Researcher: The target is the prophage CP4-57 regulatory protein AlpA from Paenibacillus: MKFSITKCTELAHEARGEVGECILSLIDEIRILREQVAASPSYPKLVGSAEVSEILGIDRRNMHHKRKTKGFPDPVLVIKSGPLWIEDAIIEFRDESDDRRRKDEDK

The starting design is a nanobody, numbered sequentially along its chain: EVQLVESGGGLVQTGDSLRLSCAASGSFIRYFALAWFRQAPGKQRELVARVTARGNTKYADFAKVRFTISRDTAKQTVYLQMSSLRPEDTAVYYCAVRISDKYYWGQGTQVTVSS

Predicted complex (target, then binder):
């Protein structure tokens, strides 16, 4: 029998008692889990300079200097309000910079 | 819409090698870092290795010598090659994708290393 929320709900009401309640609880857990999976982002978030400075932990006024750093991601888009980056590319840059700093401190 | 399907787990002996695979899908999966984590019974889930969208890798200290993560960009399949396996490597291994500093997991594959 193929799984069906509608069919299982009907069977749960017919069963009644503890069995019916257990089936309804399982259906509810499946619905919650499906919503959690469907809520996972399917596309990357875009961020502007203000968000980039927050992610990198720097003052906005230092963005022009930071953008010149070797390996800094290119914007994917430039709109009237400014450049936009893929957030995950900025996160990768942050992590790589933190790893380099940490290794230098360990010498 | 992102789906992660692990395979390749099983029961092996101390000293064996094992290759885990994860088929990662999604229209934009190529923009995200992919990773392997593991969780032994009673322990917290821990990073094993991560490969970024640009191909940079990071390893946990315990994995640096014995494990290799790689990523097939055409298929968006991520692999974990495990060598010189030890009983302490016994765990459920999870494929993961990092999106906005959060990890999303597959169902996991069991790796059991016997003495």
């Amino acid at each position: 029998m193929k799984f069906s929320i509608t069919k299982c709900t009907e069977l749960a009401h017919e069963a009644r008692g503890e069995v019916g309640e257990c089936i309804l609880s399982l259906i509810d857990e499946i619905r919650i889990l499906r919503e959690q999976v469907a809520a996972s982002p399917s596309y990357p978030k875009l961020v502007g300079s203000a968000e980039v400075s927050e992610i990198l932990g720097i003052d906005r006024r230092n963005m022009h200097h930071k953008r010149k750093t070797k390996g800094f991601p290119d914007p994917v888009l430039v709109i009237k309000s400014g450049p936009l980056w893929i957030e995950d590319a900025i996160i990768e840059f942050r992590d790589e910079s933190d790893d380099r700093r940490r290794k230098d401190e360990d010498k | 819409e992102v789906q992660l399907v692990e395979s390749g787990g099983g029961l092996v002996q101390t000293g064996d090698s094992l290759r885990l695979s994860c088929a990662a899908s999604g229209s934009f999966i190529r923009y995200f870092a992919l990773a392997w984590f593991r969780q032994a019974p009673g322990k917290q889930r821990e990073l094993v290795a991560r490969v970024t969208a640009r191909g940079n890798t990071k390893y946990a200290d315990f994995a640096k010598v014995r494990f290799t993560i790689s990523r097939d960009t055409a298929k968006q399949t991520v692999y974990l090659q495990m060598s010189s396996l030890r009983p302490e490597d016994t765990a459920v291994y999870y494929c993961a994708v990092r999106i906005s500093d959060k990890y999303y997991w597959g169902q996991g594959t069991q790796v059991t290393v016997s003495s």

How does it sit?

Modeller: Every structure and outcome here is a computed prediction, with nothing measured. The binder's CDR1 lies over the target's Y43, P44 and I86. CDR2 follows a helical face bearing E92, E96 and D99, while CDR3 reaches from S40 and P41 to E87, D88, I91, R94 and D95.

Researcher: Take the replacement Y104Q. The binder's CDR3 tyrosine rests against target S40 and P41. Stronger binder, weaker binder or no change?

Modeller: Essentially no predicted change. Glutamine finds no lasting contact, and binder I99 leaves target P41, so this patch seems to contribute little. The starting design remains the parent, the best so far, on which each new design is built.

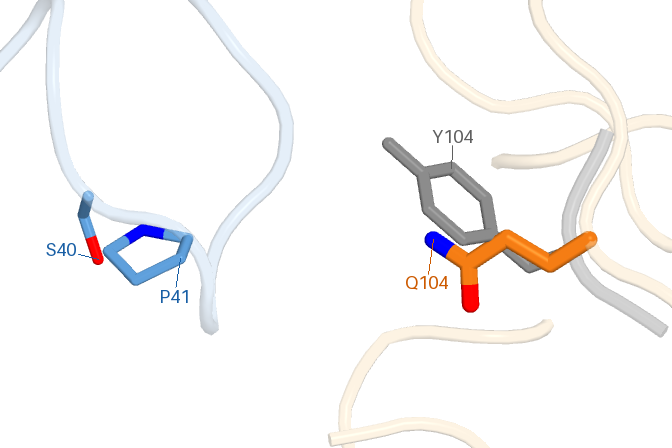
Y104Q beside target S40 and P41, with the old side chain gray, the new one orange and target residues blue. These views use one predicted model apiece and draw its polar contacts as dashes; the text counts only contacts that most of the models share.

Researcher: Binder R54, in CDR2, only grazes target E92. Does R54L raise, lower or preserve binding?

Modeller: It lowers predicted binding sharply, leaving no reliable pose. That faint contact hardly explains it, but a positive charge probably suits these acidic surroundings better than leucine. Arginine stays.

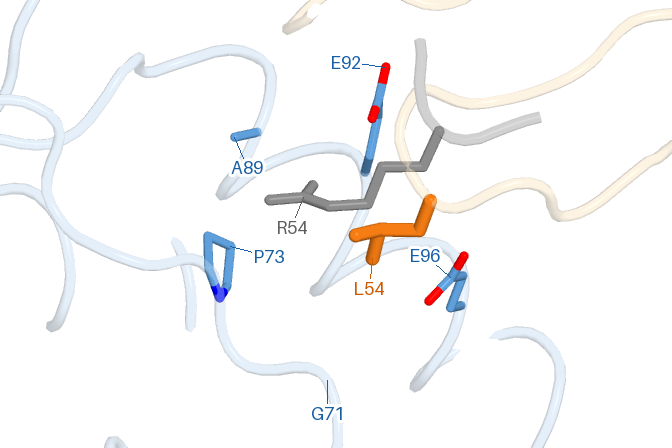
R54L with target G71, E92 and E96.

Researcher: Binder S100, in CDR3, hydrogen-bonds to target E87 and, through its backbone, D88. True or false: S100N weakens binding.

Modeller: True, it is predicted to be weaker, and its placement becomes uncertain. Serine's short hydroxyl may fit E87 in a way the larger amide cannot. The parent stands.

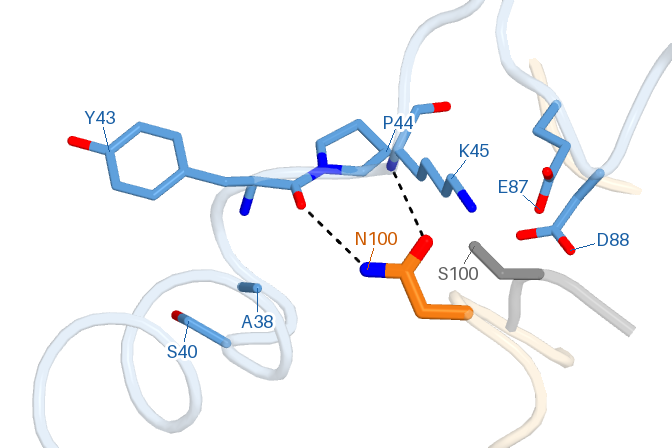
S100N with target K45, E87 and D88.

Researcher: Binder T52, in CDR2, sits against target E92. Is T52S stronger, weaker or unchanged?

Modeller: Stronger in the prediction, so it becomes the parent. Serine still meets E92, and the contacts offer no clear explanation. Shedding a methyl group may let the loop settle more comfortably.

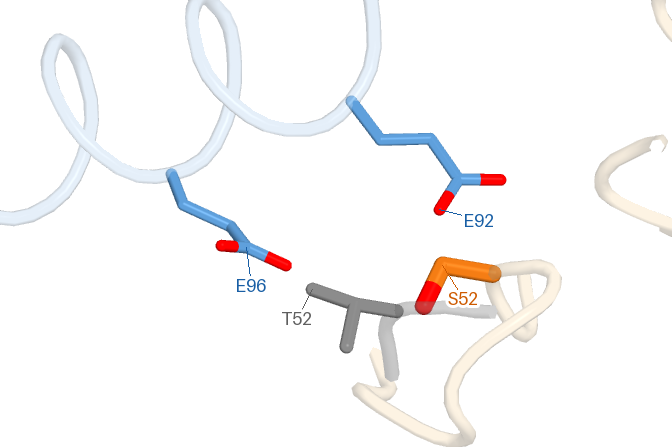
T52S with target E92 and E96.

Researcher: Now R98G with K102Y, both in CDR3. Binder R98 forms a salt bridge with target D95, near the like-charged R94; binder K102 has no stable contact. Does binding rise, fall or hold?

Modeller: Predicted binding falls steeply, with no dependable pose, and neither is kept. Losing the salt bridge is a plausible cause, but the two effects cannot be separated.

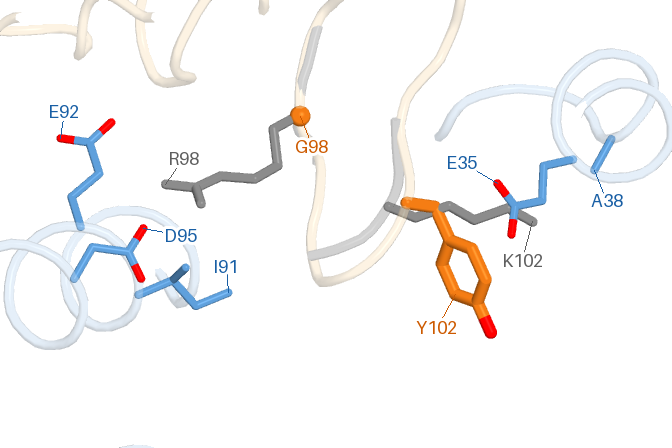
R98G and K102Y, overlaid on the parent's pose, with target I91, E92 and D95.

Researcher: Back to binder Y104, against target S40 and P41. True or false: Y104G weakens binding.

Modeller: True, the modelled binding weakens. Glycine makes no lasting contact, though binder F32 picks up target Y43. Glutamine lost the same contacts harmlessly, so I suspect glycine's flexibility unsettles CDR3. Tyrosine stays.

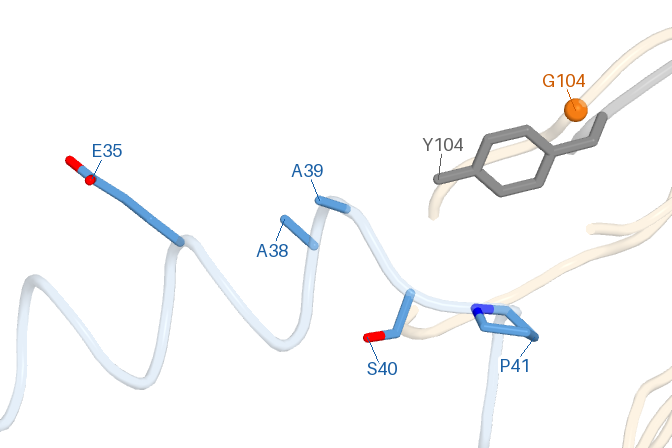
Y104G with target S40 and P41.

Researcher: Consider F32V with S100N. Binder F32, in CDR1, lies against target P44 and D88, and S100 bonds to E87 and D88. Stronger, weaker or the same?

Modeller: Much weaker, as predicted, and the nanobody shifts. Valine meets target I86. Asparagine keeps the D88 backbone bond but trades E87 for P44 and the backbones of Y43 and K45. The parent's salt bridge from binder R50 to target D95 also goes. The new contacts apparently cannot compensate, and since S100N already hurt alone, valine's share is unclear. Both are dropped.

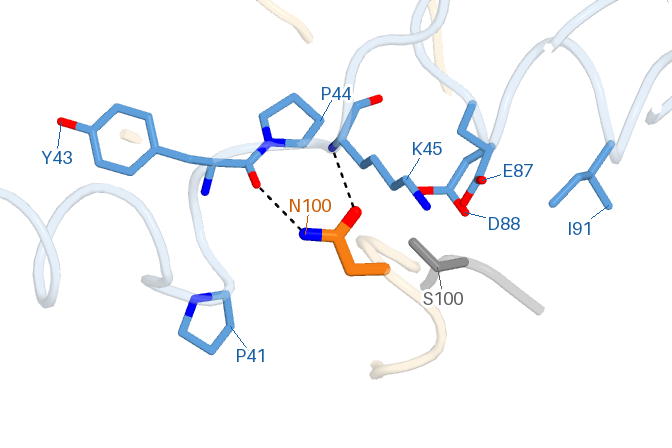
S100N, in the design also carrying F32V, with target Y43, P44, K45, E87 and D88.

Researcher: And F32Y with K102L? Binder F32 touches target P44 and D88, while binder K102 holds nothing steadily. Is binding raised, lowered or preserved?

Modeller: Greatly lowered in the prediction, with no trustworthy placement. The added hydroxyl might crowd D88, or the lysine might matter indirectly, perhaps through its charge. Neither is tested alone, and the parent stands.

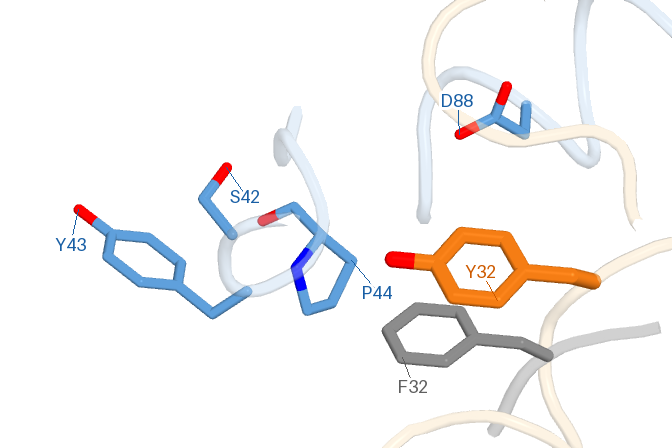
F32Y, in the design also carrying K102L, with target P44 and D88.

Researcher: Binder K58, in CDR2, pairs with target D99 but lies near the positive R102. True or false: K58Y weakens binding.

Modeller: False; predicted binding hardly moves. Tyrosine only brushes those residues, so losing an attraction and a repulsion may roughly cancel. The parent keeps lysine.

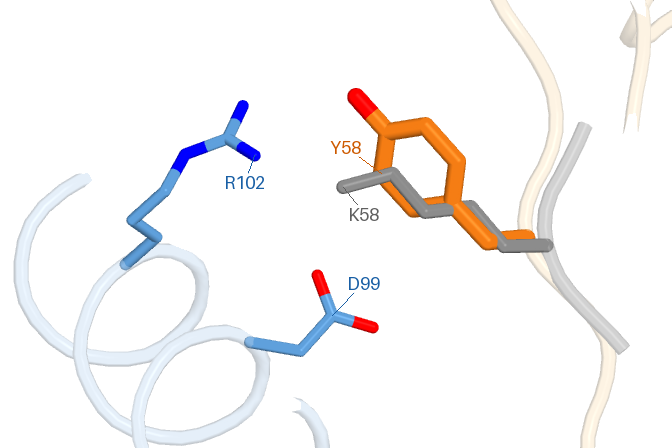
K58Y with target D99 and R102.

Researcher: What about I99M with D101Q, in CDR3? Binder I99 touches target P41, and binder D101 rests on I91 and forms a salt bridge with R94. Stronger, weaker or unchanged?

Modeller: Predicted to be far weaker, without a credible pose, so both are discarded. The P41 contact looked dispensable earlier, which makes me suspect the lost charge opposite R94, although methionine could contribute.

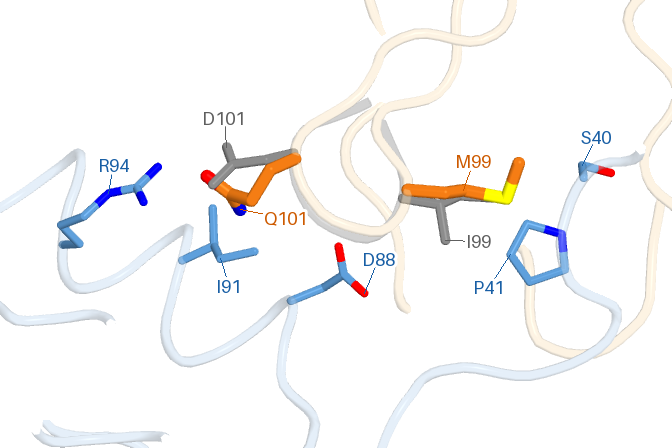
I99M and D101Q, overlaid on the parent's pose, with target P41, I91 and R94.

Researcher: In this parent, binder Y31 of CDR1 covers target P44 and I86. Does Y31G raise, lower or preserve binding?

Modeller: It lowers the expected binding. Glycine merely skims target D88 and E92, and the ring's cover over that nonpolar patch is probably missed. Tyrosine stays.

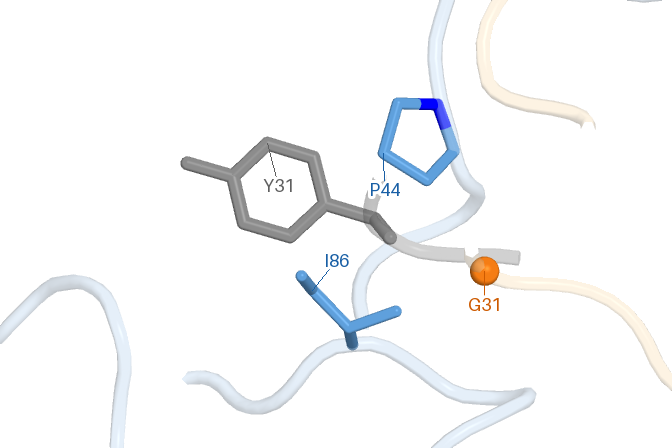
Y31G with target P44 and I86.

Researcher: Binder S100 again, bonded to target E87 and D88. True or false: S100G weakens binding.

Modeller: True, it is predicted to be much weaker, and no convincing pose emerges. Glycine removes the hydroxyl and may loosen the backbone. With both larger and smaller residues faring worse, serine seems a close fit and is retained.

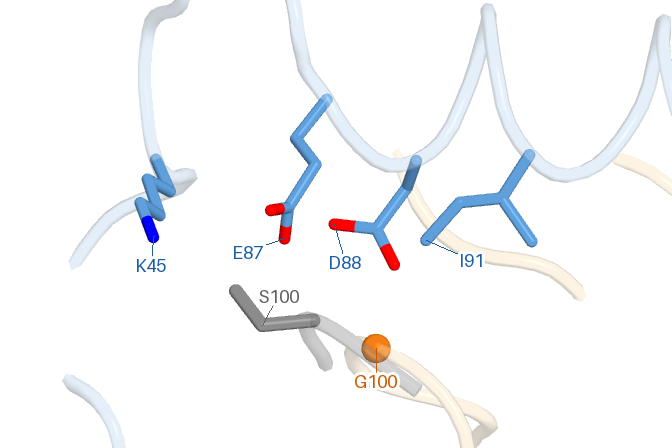
S100G with target E87 and D88.

Researcher: Binder F28, in CDR1, leans on target Y43 and P44. Where does F28P fall: stronger, weaker or no change?

Modeller: Weaker in the model. Proline scarcely reaches target S42, and the pose shifts. Binder A33 gains a backbone bond to target E92, but the R50 bridge to D95 and the CDR3 contacts with S40 and P41 go. Proline may be too short or rigid, and is not kept.

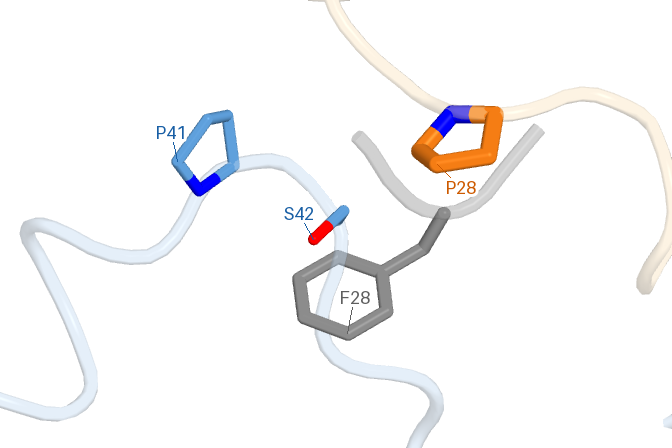
F28P, with the parent overlaid on the new pose, beside target P41 and S42.

Researcher: Take N56Y with K58Y, in CDR2. Binder N56 touches and hydrogen-bonds to target E96; K58 pairs with D99, near R102. Does binding rise, fall or hold?

Modeller: Predicted binding rises, making this the parent. Y56 lies along target E96 and D99 and hydrogen-bonds to D99. Y58 rests on D95 and D99 and bonds to the E96 backbone, while binder A33 gains a backbone bond to E92. The rings probably cover the helix more broadly while still offering polar groups. K58Y alone was neutral, so the gain seems to need Y56, by itself or with its neighbour.

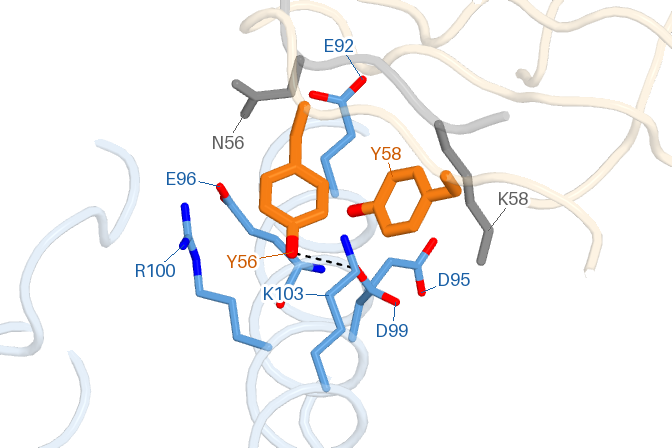
N56Y and K58Y with target D95, E96 and D99.

Researcher: Binder F28 still lies on target Y43 and P44. True or false: F28L weakens binding.

Modeller: False, it is predicted to bind more strongly and becomes the parent. Leucine keeps those contacts and adds target S42, although binder A33 releases E92 and I99 leaves P41. A flexible nonpolar side chain may follow this loop better than a flat ring or proline.

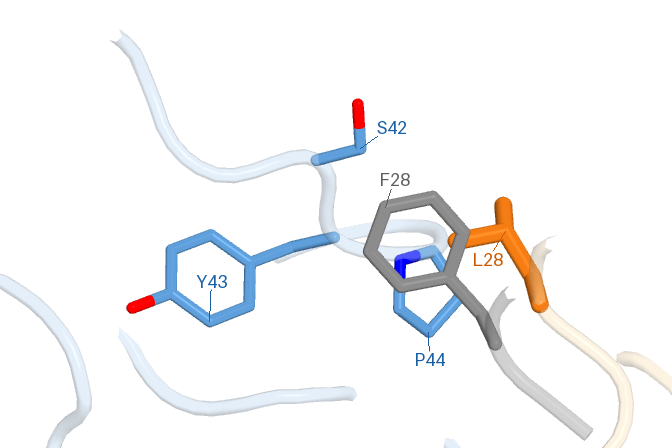
F28L with target S42, Y43 and P44.

Researcher: Binder R54 now forms a salt bridge with target E96 and a hydrogen bond to the G71 backbone. Is R54N stronger, weaker or unchanged?

Modeller: Far weaker by prediction, with no reliable pose, so arginine stays. Asparagine, like leucine, lacks its reach and charge, which suggests polarity alone is insufficient.

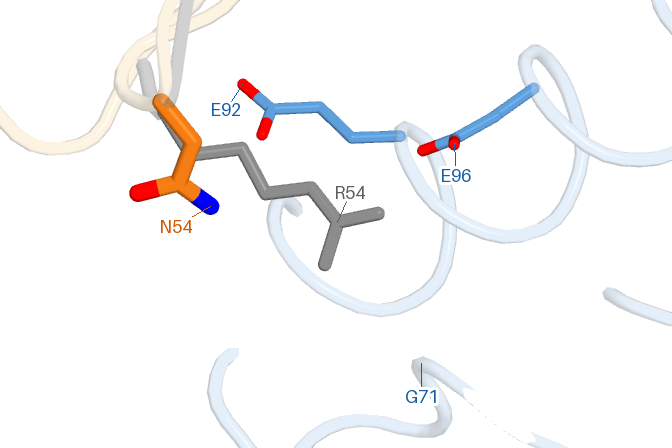
R54N, overlaid on the parent's pose, with target G71 and E96.

Researcher: Which design comes out best overall?

Modeller: The one carrying F28L, T52S, N56Y and K58Y. Its predicted binding is far better than the start's, with a confidently modelled interface. Its sequence is: EVQLVESGGGLVQTGDSLRLSCAASGSLIRYFALAWFRQAPGKQRELVARVSARGYTYYADFAKVRFTISRDTAKQTVYLQMSSLRPEDTAVYYCAVRISDKYYWGQGTQVTVSS

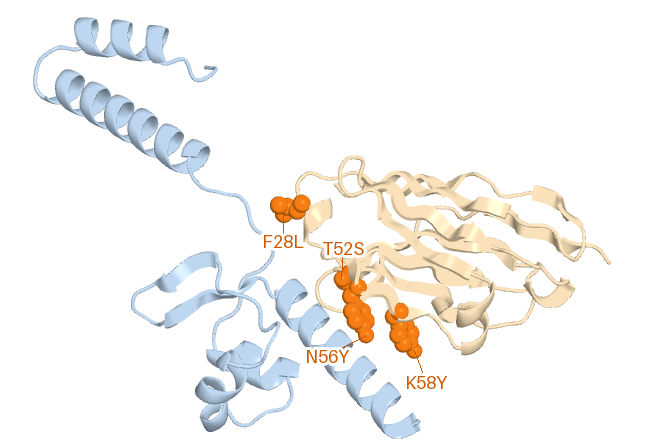
The final complex, with the target pale blue, the binder pale orange and side chains that differ from the start as orange spheres.

Researcher: So what does this target want from a binder?

Modeller: The predictions favor nonpolar cover for the target's S42 to P44 loop and I86, supplied by binder L28, Y31 and probably F32. Along the acidic helix, they favor a small serine at binder position 52 against E92, a long, positive arginine at 54 toward E96, and tyrosines at 56 and 58 over D99. In CDR3, they favor serine at 100 for target E87 and D88.

The salt bridges from binder R50 and R98 to target D95, and from binder D101 to target R94, look worth keeping, though none is tested alone. The predictions disfavor glycine at binder positions 31, 100 and 104, proline at 28, asparagine at 100, and leucine or asparagine at 54.